The target is a phage tail tube protein from Chitinibacteraceae, possibly a single domain of it.

Target sequence: MSGNTQFAGRVFVSLNGARLRSKSGAKLNVGGVERTAVETDQGTLGYTEKTKTPTVECTVIMARDTDLVALGNTVDSTLVFETDIGVAYVLKDAFVTEPPEFTGGEGEVSLKFAGTRCERV

Starting minibinder: SEEEELEELEELIAAFVLGGDRRALRRAKRRLRRILRRYAERGDLKRGLKEVEKILARVFERAIKKKKKRRRFNKHLFHVMFIIAQAIEEANQ

Folding the sequences together gives this model.
């Protein structure tokens, strides 16, 4: 993998040390450099590069045992994405990039986070 | 009017998200409960949720334009999401 890791399974997501109750299907993109070949009728001339911002997408249940005090106790936002195989990733300077989307009846919120860097722990 | 009520809710949410006004957050919570319950009593909670999402989208855009999103933005946004989620659950009871 060229620095990108995507998971579509059960994971645990924590923001600023507080566990978020996320549903299955959370996705991590670690970001990195993406290279695309430049092609012509005479063959490949080289490549272009694009830096991709690391992201986490998840659906969070906010209406139960959410620890708002813990979520609110930090100035900087660090998101921890912990996989079911024991590998964890830390998204630094995490922020919500798109307006949250609510589902009816259960207090579920679809969130997309981006950060400045993603580090494997 | 219903439009005026939603505009007032938007300004309360914005006062908290952009300025940290916790009194505005408490007032927003009470207004959210009333608004979403009224939509639910009409059998129209889904439409009420769309109006709240529009409010969040506009407040989100204001936060980006003021370049204050990195400082405590996640914290304030999570508090607002929490009171909205509580109001949704209450409207469904």
């Amino acid at each position: 993998m060229s620095g990108n890791t995507q998971f579509a399974g059960r994971v645990f997501v924590s923001l600023n040390g507080a566990r978020l109750r996320s549903k299955s299907g959370a996705k991590l993109n670690v970001g990195g450099v993406e290279r695309t070949a430049v092609e012509t009728d005479q063959g490949t001339l080289g490549y272009t590069e694009k830096t991709k911002t690391p992201t986490v997408e998840c659906t969070v249940i906010m209406a139960r045992d959410t620890d708002l005090v813990a979520l609110g106790n930090t100035v900087d936002s660090t998101l921890v994405f912990e996989t079911d195989i024991g590998v964890a990733y830390v998204l630094k300077d995490a922020f919500v990039t798109e307006p949250p989307e609510f589902t009816g009846g259960e207090g579920e919120v679809s969130l997309k986070f981006a950060g400045t860097r993603c580090e494997r722990v | 009017s219903e439009e005026e009520e939603l505009e007032e809710l938007e300004e309360l949410i914005a006062a908290f998200v952009l300025g940290g006004d916790r009194r505005a957050l408490r007032r927003a919570k009470r207004r959210l409960r009333r608004i979403l319950r009224r939509y639910a009593e009409r059998g129209d909670l889904k439409r009420g949720l769309k109006e709240v999402e529009k409010i969040l989208a506009r407040v989100f855009e204001r936060a980006i334009k003021k370049k204050k999103k990195r400082r405590r933005f996640n914290k304030h946004l999570f508090h607002v999401m929490f009171i909205i989620a509580q109001a949704i659950e209450e409207a469904n009871q």

All structures described here, like all gains and losses, are computational estimates rather than measurements.

The first variant combines p.Arg70His with p.Ala85Tyr and scores above the starting design. On binder helix 4, Tyr85 keeps alanine's contacts with target Met62 and Ala63, reaches Gly107 and hydrogen-bonds to the Arg64 backbone. Binder loop residue 70 has no steady contact in either form, so tyrosine's reach is the likelier, though unproven, cause. This variant becomes the template, the best design so far, on which further edits are made.

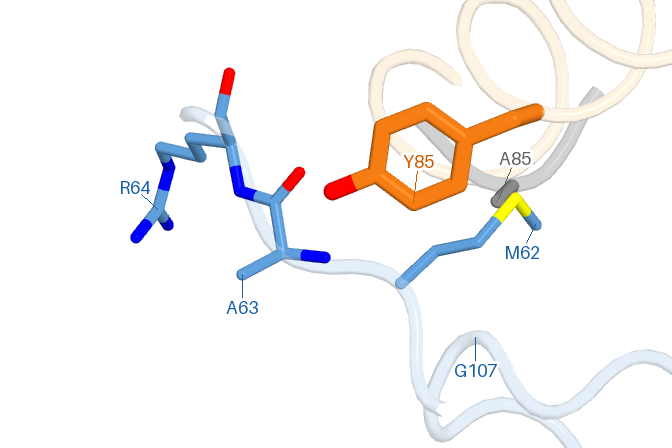
Binder p.Ala85Tyr beside target Met62, Ala63, Arg64 and Gly107, with the old side chain gray, the new one orange and target residues blue. These views use one predicted model apiece and draw its polar contacts as dashes; the text goes by what most predictions agree on, which may be fewer bonds.

With p.Met81Phe and p.Tyr85His, the modelled interface deteriorates, and the template stands. Its Met81, on helix 4, lies against target Pro100, Phe102 and Leu111. The variant cannot be placed reliably, but a rigid ring may fit there less well than flexible methionine, and histidine may not reproduce tyrosine's contacts.

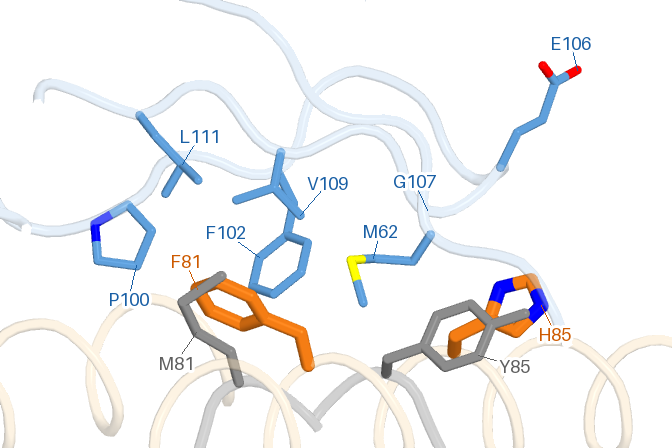
Binder p.Met81Phe and p.Tyr85His near target Met62, Pro100, Phe102 and Leu111.

Pairing p.Asn74Met with p.Phe82Gly on helix 4 gives a predicted loss. Asn74 hydrogen-bonds to target Ser77 and the backbone of Ala94 and Val96; methionine offers only packing, against Phe95, Val96 and Phe113. Gly82 scarcely reaches target Leu68, where phenylalanine rested, and may also loosen the helix. Neither edit is kept.

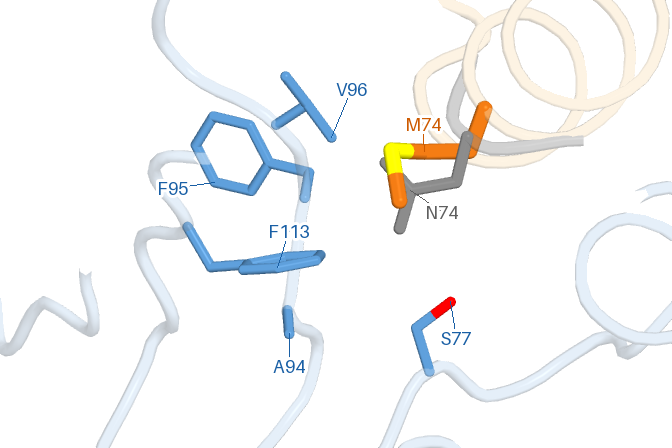
Binder p.Asn74Met among target Ser77, Ala94, Phe95, Val96 and Phe113.

At the same positions, p.Asn74Arg and p.Phe82Asp score far below the template. No dependable binding geometry emerges. Arginine may be too long for asparagine's hydrogen bonds, while aspartate would set a charge against nonpolar target Leu68.

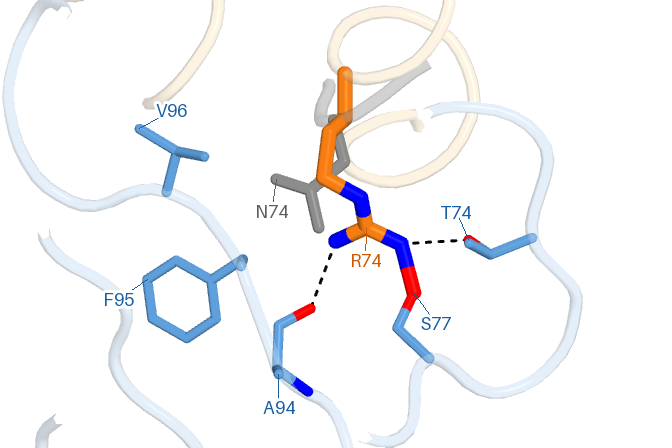
Binder p.Asn74Arg beside target Thr74, Ser77, Ala94 and Val96.

A variant carrying p.Phe60Trp, p.Met81Phe and p.Ile88Val is expected to be a weaker binder. In the template, Phe60 on helix 3 covers target Val96 through Pro100, while Met81 and Ile88 meet target Phe102. The new arrangement is uncertain. Phe81 has now appeared in two losses, which casts suspicion on it without isolating it.

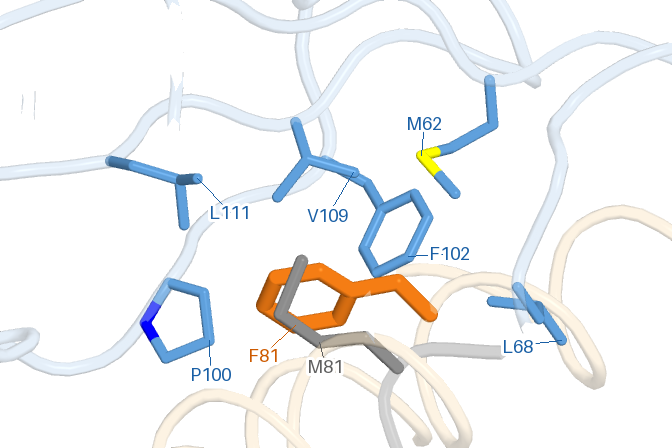
Binder p.Met81Phe near target Pro100, Phe102 and Leu111.

Together, p.Glu53Ser, p.Ala57Lys and p.Phe78Trp bring a large predicted gain. On helix 4, Trp78 retains phenylalanine's contacts with target Leu71, Val96 and Phe113, and exchanges Leu68 and Gly72 for Leu15 and Leu111, suggesting that the larger ring fills this hydrophobic pocket better. On helix 3, Ser53 preserves a hydrogen bond to the target Phe102 backbone and rests against Glu101, which the former glutamate may have repelled. Lys57 touches target Pro99, as alanine did. The contributions cannot be separated, and all three edits enter the template.

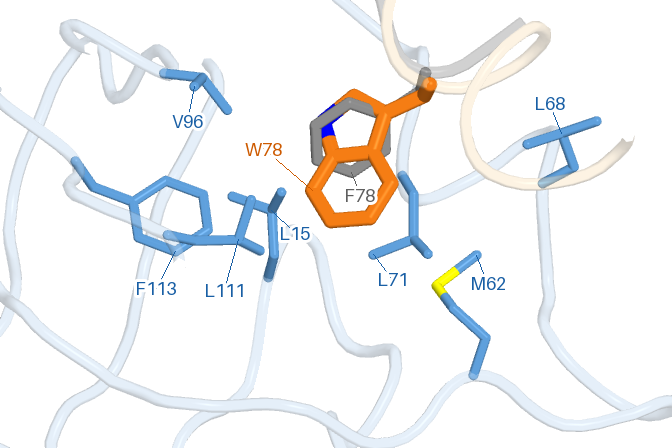
Binder p.Phe78Trp among target Leu15, Leu71, Val96, Leu111 and Phe113.

After p.His79Phe and p.Tyr85Ala, the modelled interface improves. Binder residue 79, on helix 4, contacts target Leu68 either way, and phenylalanine plausibly suits that aliphatic partner better. The restored Ala85 touches only target Gly107, giving up tyrosine's packing on Met62, Ala63 and Arg64 and its backbone hydrogen bond. Tyrosine therefore appears dispensable in this setting. Both edits are carried forward.

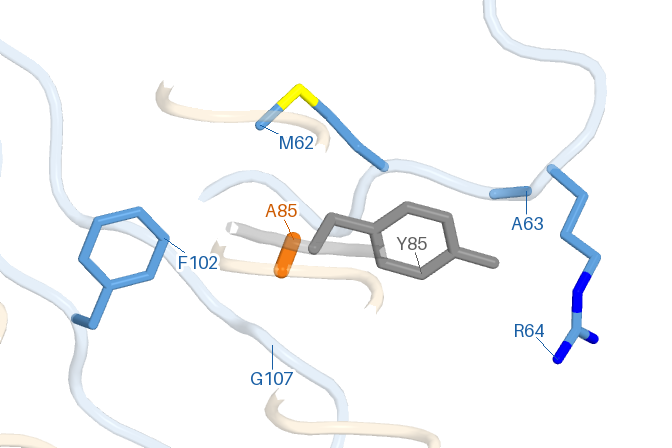
Binder p.Tyr85Ala beside target Met62, Ala63, Arg64 and Gly107.

The edits p.Leu49Ser, p.Val52Tyr and p.Asn92Gln are expected to reduce affinity sharply. In the template, Leu49 lies on target Thr103 and Gly104, Val52 grazes target Phe102, and Asn92 hydrogen-bonds to the target backbone at Gly105. Lost packing, crowding or a displaced amide could each matter, but the variant's placement is too uncertain to tell.

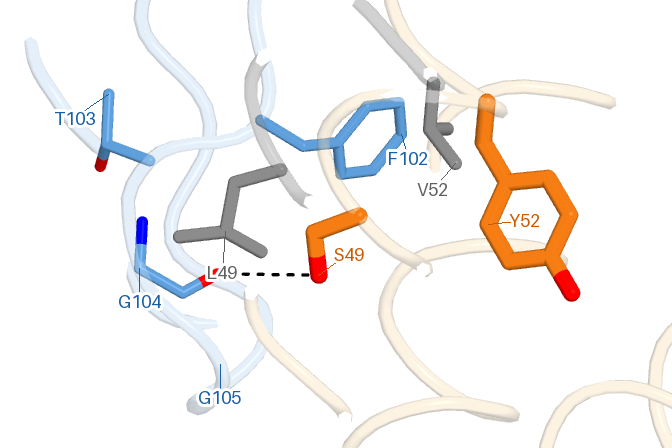
Binder p.Leu49Ser and p.Val52Tyr along target Phe102 through Gly105.

Introducing p.Ile84Gln and p.Ile88Glu produces a large predicted loss. Both helix 4 isoleucines press against target Phe102, and Ile88 also meets target Gly105 and Gly107. No reliable complex results, presumably because polar side chains are costly to bury against an aromatic ring.

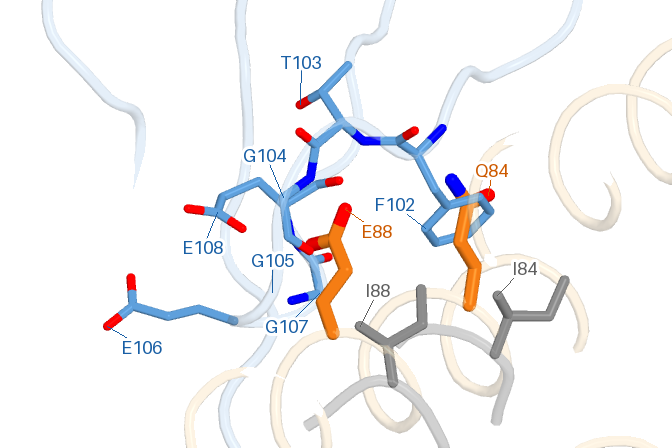
Binder p.Ile84Gln and p.Ile88Glu, overlaid on the template's pose, near target Phe102 through Glu108.

The variant with p.Arg71Ile and p.Phe82Ile scores far below the template. Ile82 keeps phenylalanine's contacts with target Met62, Thr66 and Leu68 but misses Arg64, and binder loop residue 71 loses a glancing contact with target Thr74. Binder Leu49, Leu56 and Asn74 also lose packing, and a new salt bridge from binder Glu89 to target Arg64 apparently fails to compensate.

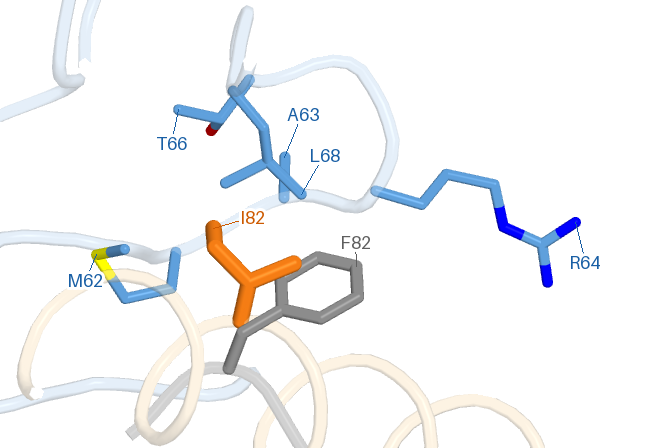
Binder p.Phe82Ile beside target Met62, Arg64, Thr66 and Leu68.

When p.Leu77Phe accompanies p.Phe82Ile, the modelled interface deteriorates greatly. Leu77 on helix 4 rests on target Val96, whereas Phe77 finds no steady partner. Ile82 again misses target Arg64. The repetition suggests that a short, branched side chain is a poor substitute for the ring, although this edit is never tested alone.

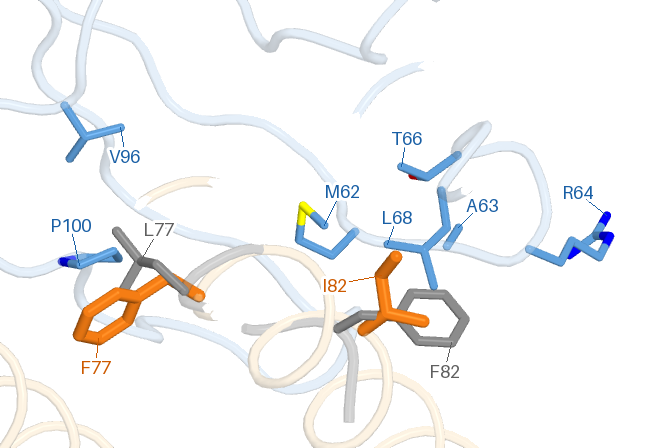
Binder p.Leu77Phe and p.Phe82Ile near target Met62, Arg64, Leu68 and Val96.

With p.Leu56Tyr and p.Phe60Pro, the design is expected to be a much weaker binder. Template Leu56 contacts target Pro100, at one end of the stretch covered by binder Phe60. The variant has no trustworthy placement; proline would remove the broad ring and probably distort helix 3, while tyrosine might crowd the site.

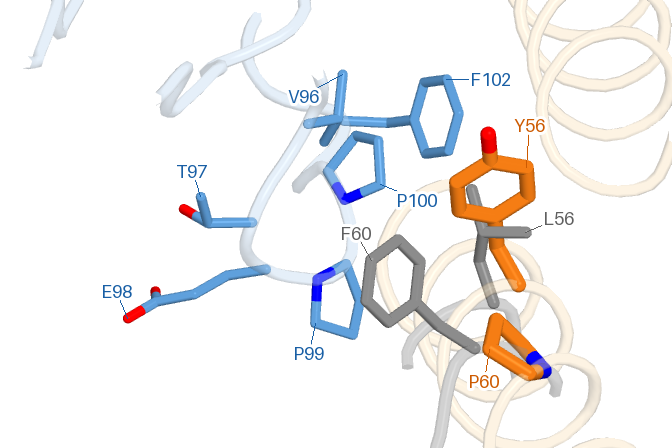
Binder p.Leu56Tyr and p.Phe60Pro along target Val96 through Pro100 and Phe102.

Combining p.Trp78Ile and p.Glu90Tyr leads to a steep predicted loss. In the current template, Trp78 contacts target Leu15, Met62, Leu71, Gly72, Leu111 and Phe113, and hydrogen-bonds to the Leu71 backbone. Isoleucine retains only Leu15, and the binder shifts. Since Glu90 merely brushes target Arg64 and Tyr90 has no steady contact, an underfilled pocket is the likelier cause.

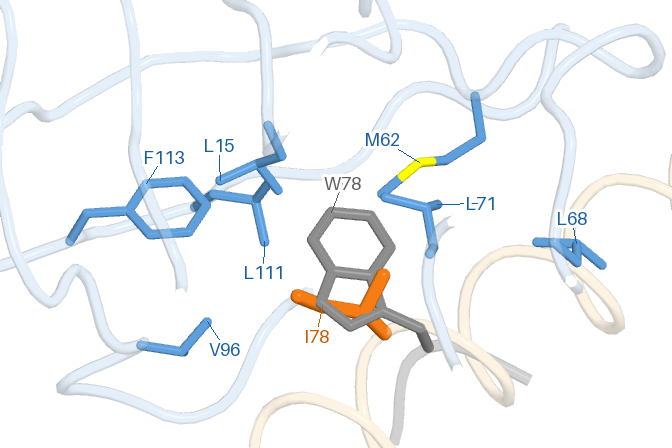
Binder p.Trp78Ile among target Leu15, Met62, Leu71, Leu111 and Phe113.

A variant bearing p.Ser53Tyr, p.Phe60His and p.Lys69Ile scores far below the template. Its contacts cannot be assigned with confidence. Tyrosine may be too bulky where serine approaches target Glu101 and Phe102, and histidine offers target Val96 through Pro100 a smaller, more polar ring. Binder loop residue Lys69 has no steady contact to lose.

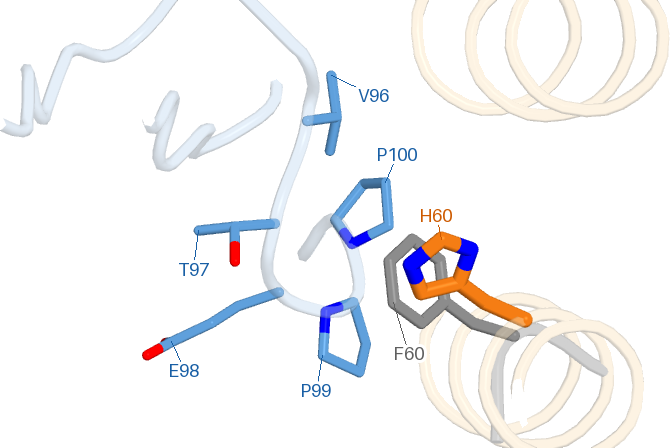
Binder p.Phe60His, overlaid on the template's pose, beside target Val96 through Pro100.

The pair p.Leu45Arg and p.Phe60Gln is expected to reduce affinity greatly. Binder residue 45 only grazes target Gly105 before and after. Gln60, however, just skims target Val96, Pro99 and Pro100, where phenylalanine covered the whole stretch, pointing to lost aromatic packing as the probable cause.

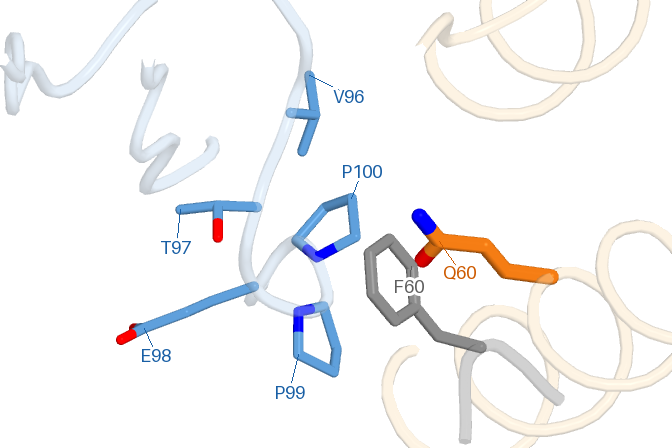
Binder p.Phe60Gln beside target Val96 through Pro100.

For p.Phe79Lys with p.Phe82His, the predicted loss is large. Both template phenylalanines lean on target Leu68, and Phe82 extends to target Met62, Arg64 and Thr66. The variant's binding mode is unresolved, but charged or polar replacements plausibly suit the leucine and methionine poorly.

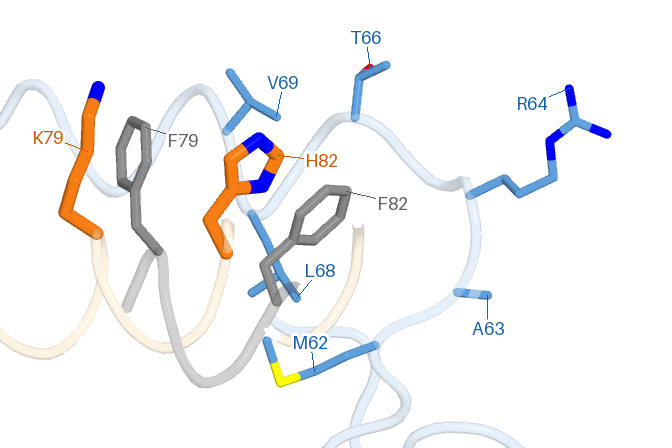
Binder p.Phe79Lys and p.Phe82His near target Met62, Arg64, Thr66 and Leu68.

The best design overall is thus the template carrying p.Glu53Ser, p.Ala57Lys, p.Arg70His, p.Phe78Trp and p.His79Phe, with Ala85 restored. It scores far above the starting minibinder.

Final sequence: SEEEELEELEELIAAFVLGGDRRALRRAKRRLRRILRRYAERGDLKRGLKEVSKILKRVFERAIKKKKKHRRFNKHLWFVMFIIAQAIEEANQ

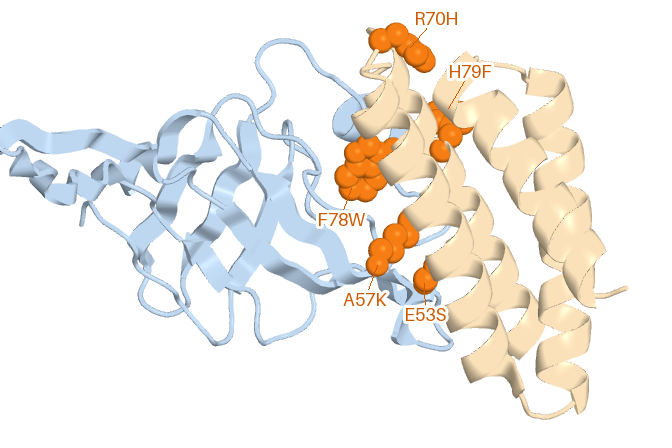
The final complex, with the target pale blue, the binder pale orange and side chains that differ from the start as orange spheres.

Against this target, the predictions favor a largely hydrophobic face on binder helices 3 and 4. Its apparent anchors are aromatic: Trp78 in the pocket lined by target Leu15, Leu71, Leu111 and Phe113; Phe60 across target Val96 through Pro100; and Phe79 and Phe82 around target Leu68. Aliphatic side chains complete the face, with Leu77 on target Val96 and Met81, Ile84 and Ile88 around target Phe102. At the margins, the favored design keeps Leu49 for packing and compact polar residues, Ser53, Asn74 and Asn92, for hydrogen bonds to the target backbone. Binder position 85 appears to accommodate either alanine or tyrosine.

Because the edits come in groups, the cautions are inferences. The predictions disfavor shrinking the aromatic anchors, placing polar or charged groups at binder positions 60, 79, 82, 84 and 88, and putting proline or glycine within the contact helices. Nor is bulk a general remedy: variants with new or larger rings at binder positions 52, 53, 56, 60, 77 or 81 all score below their templates.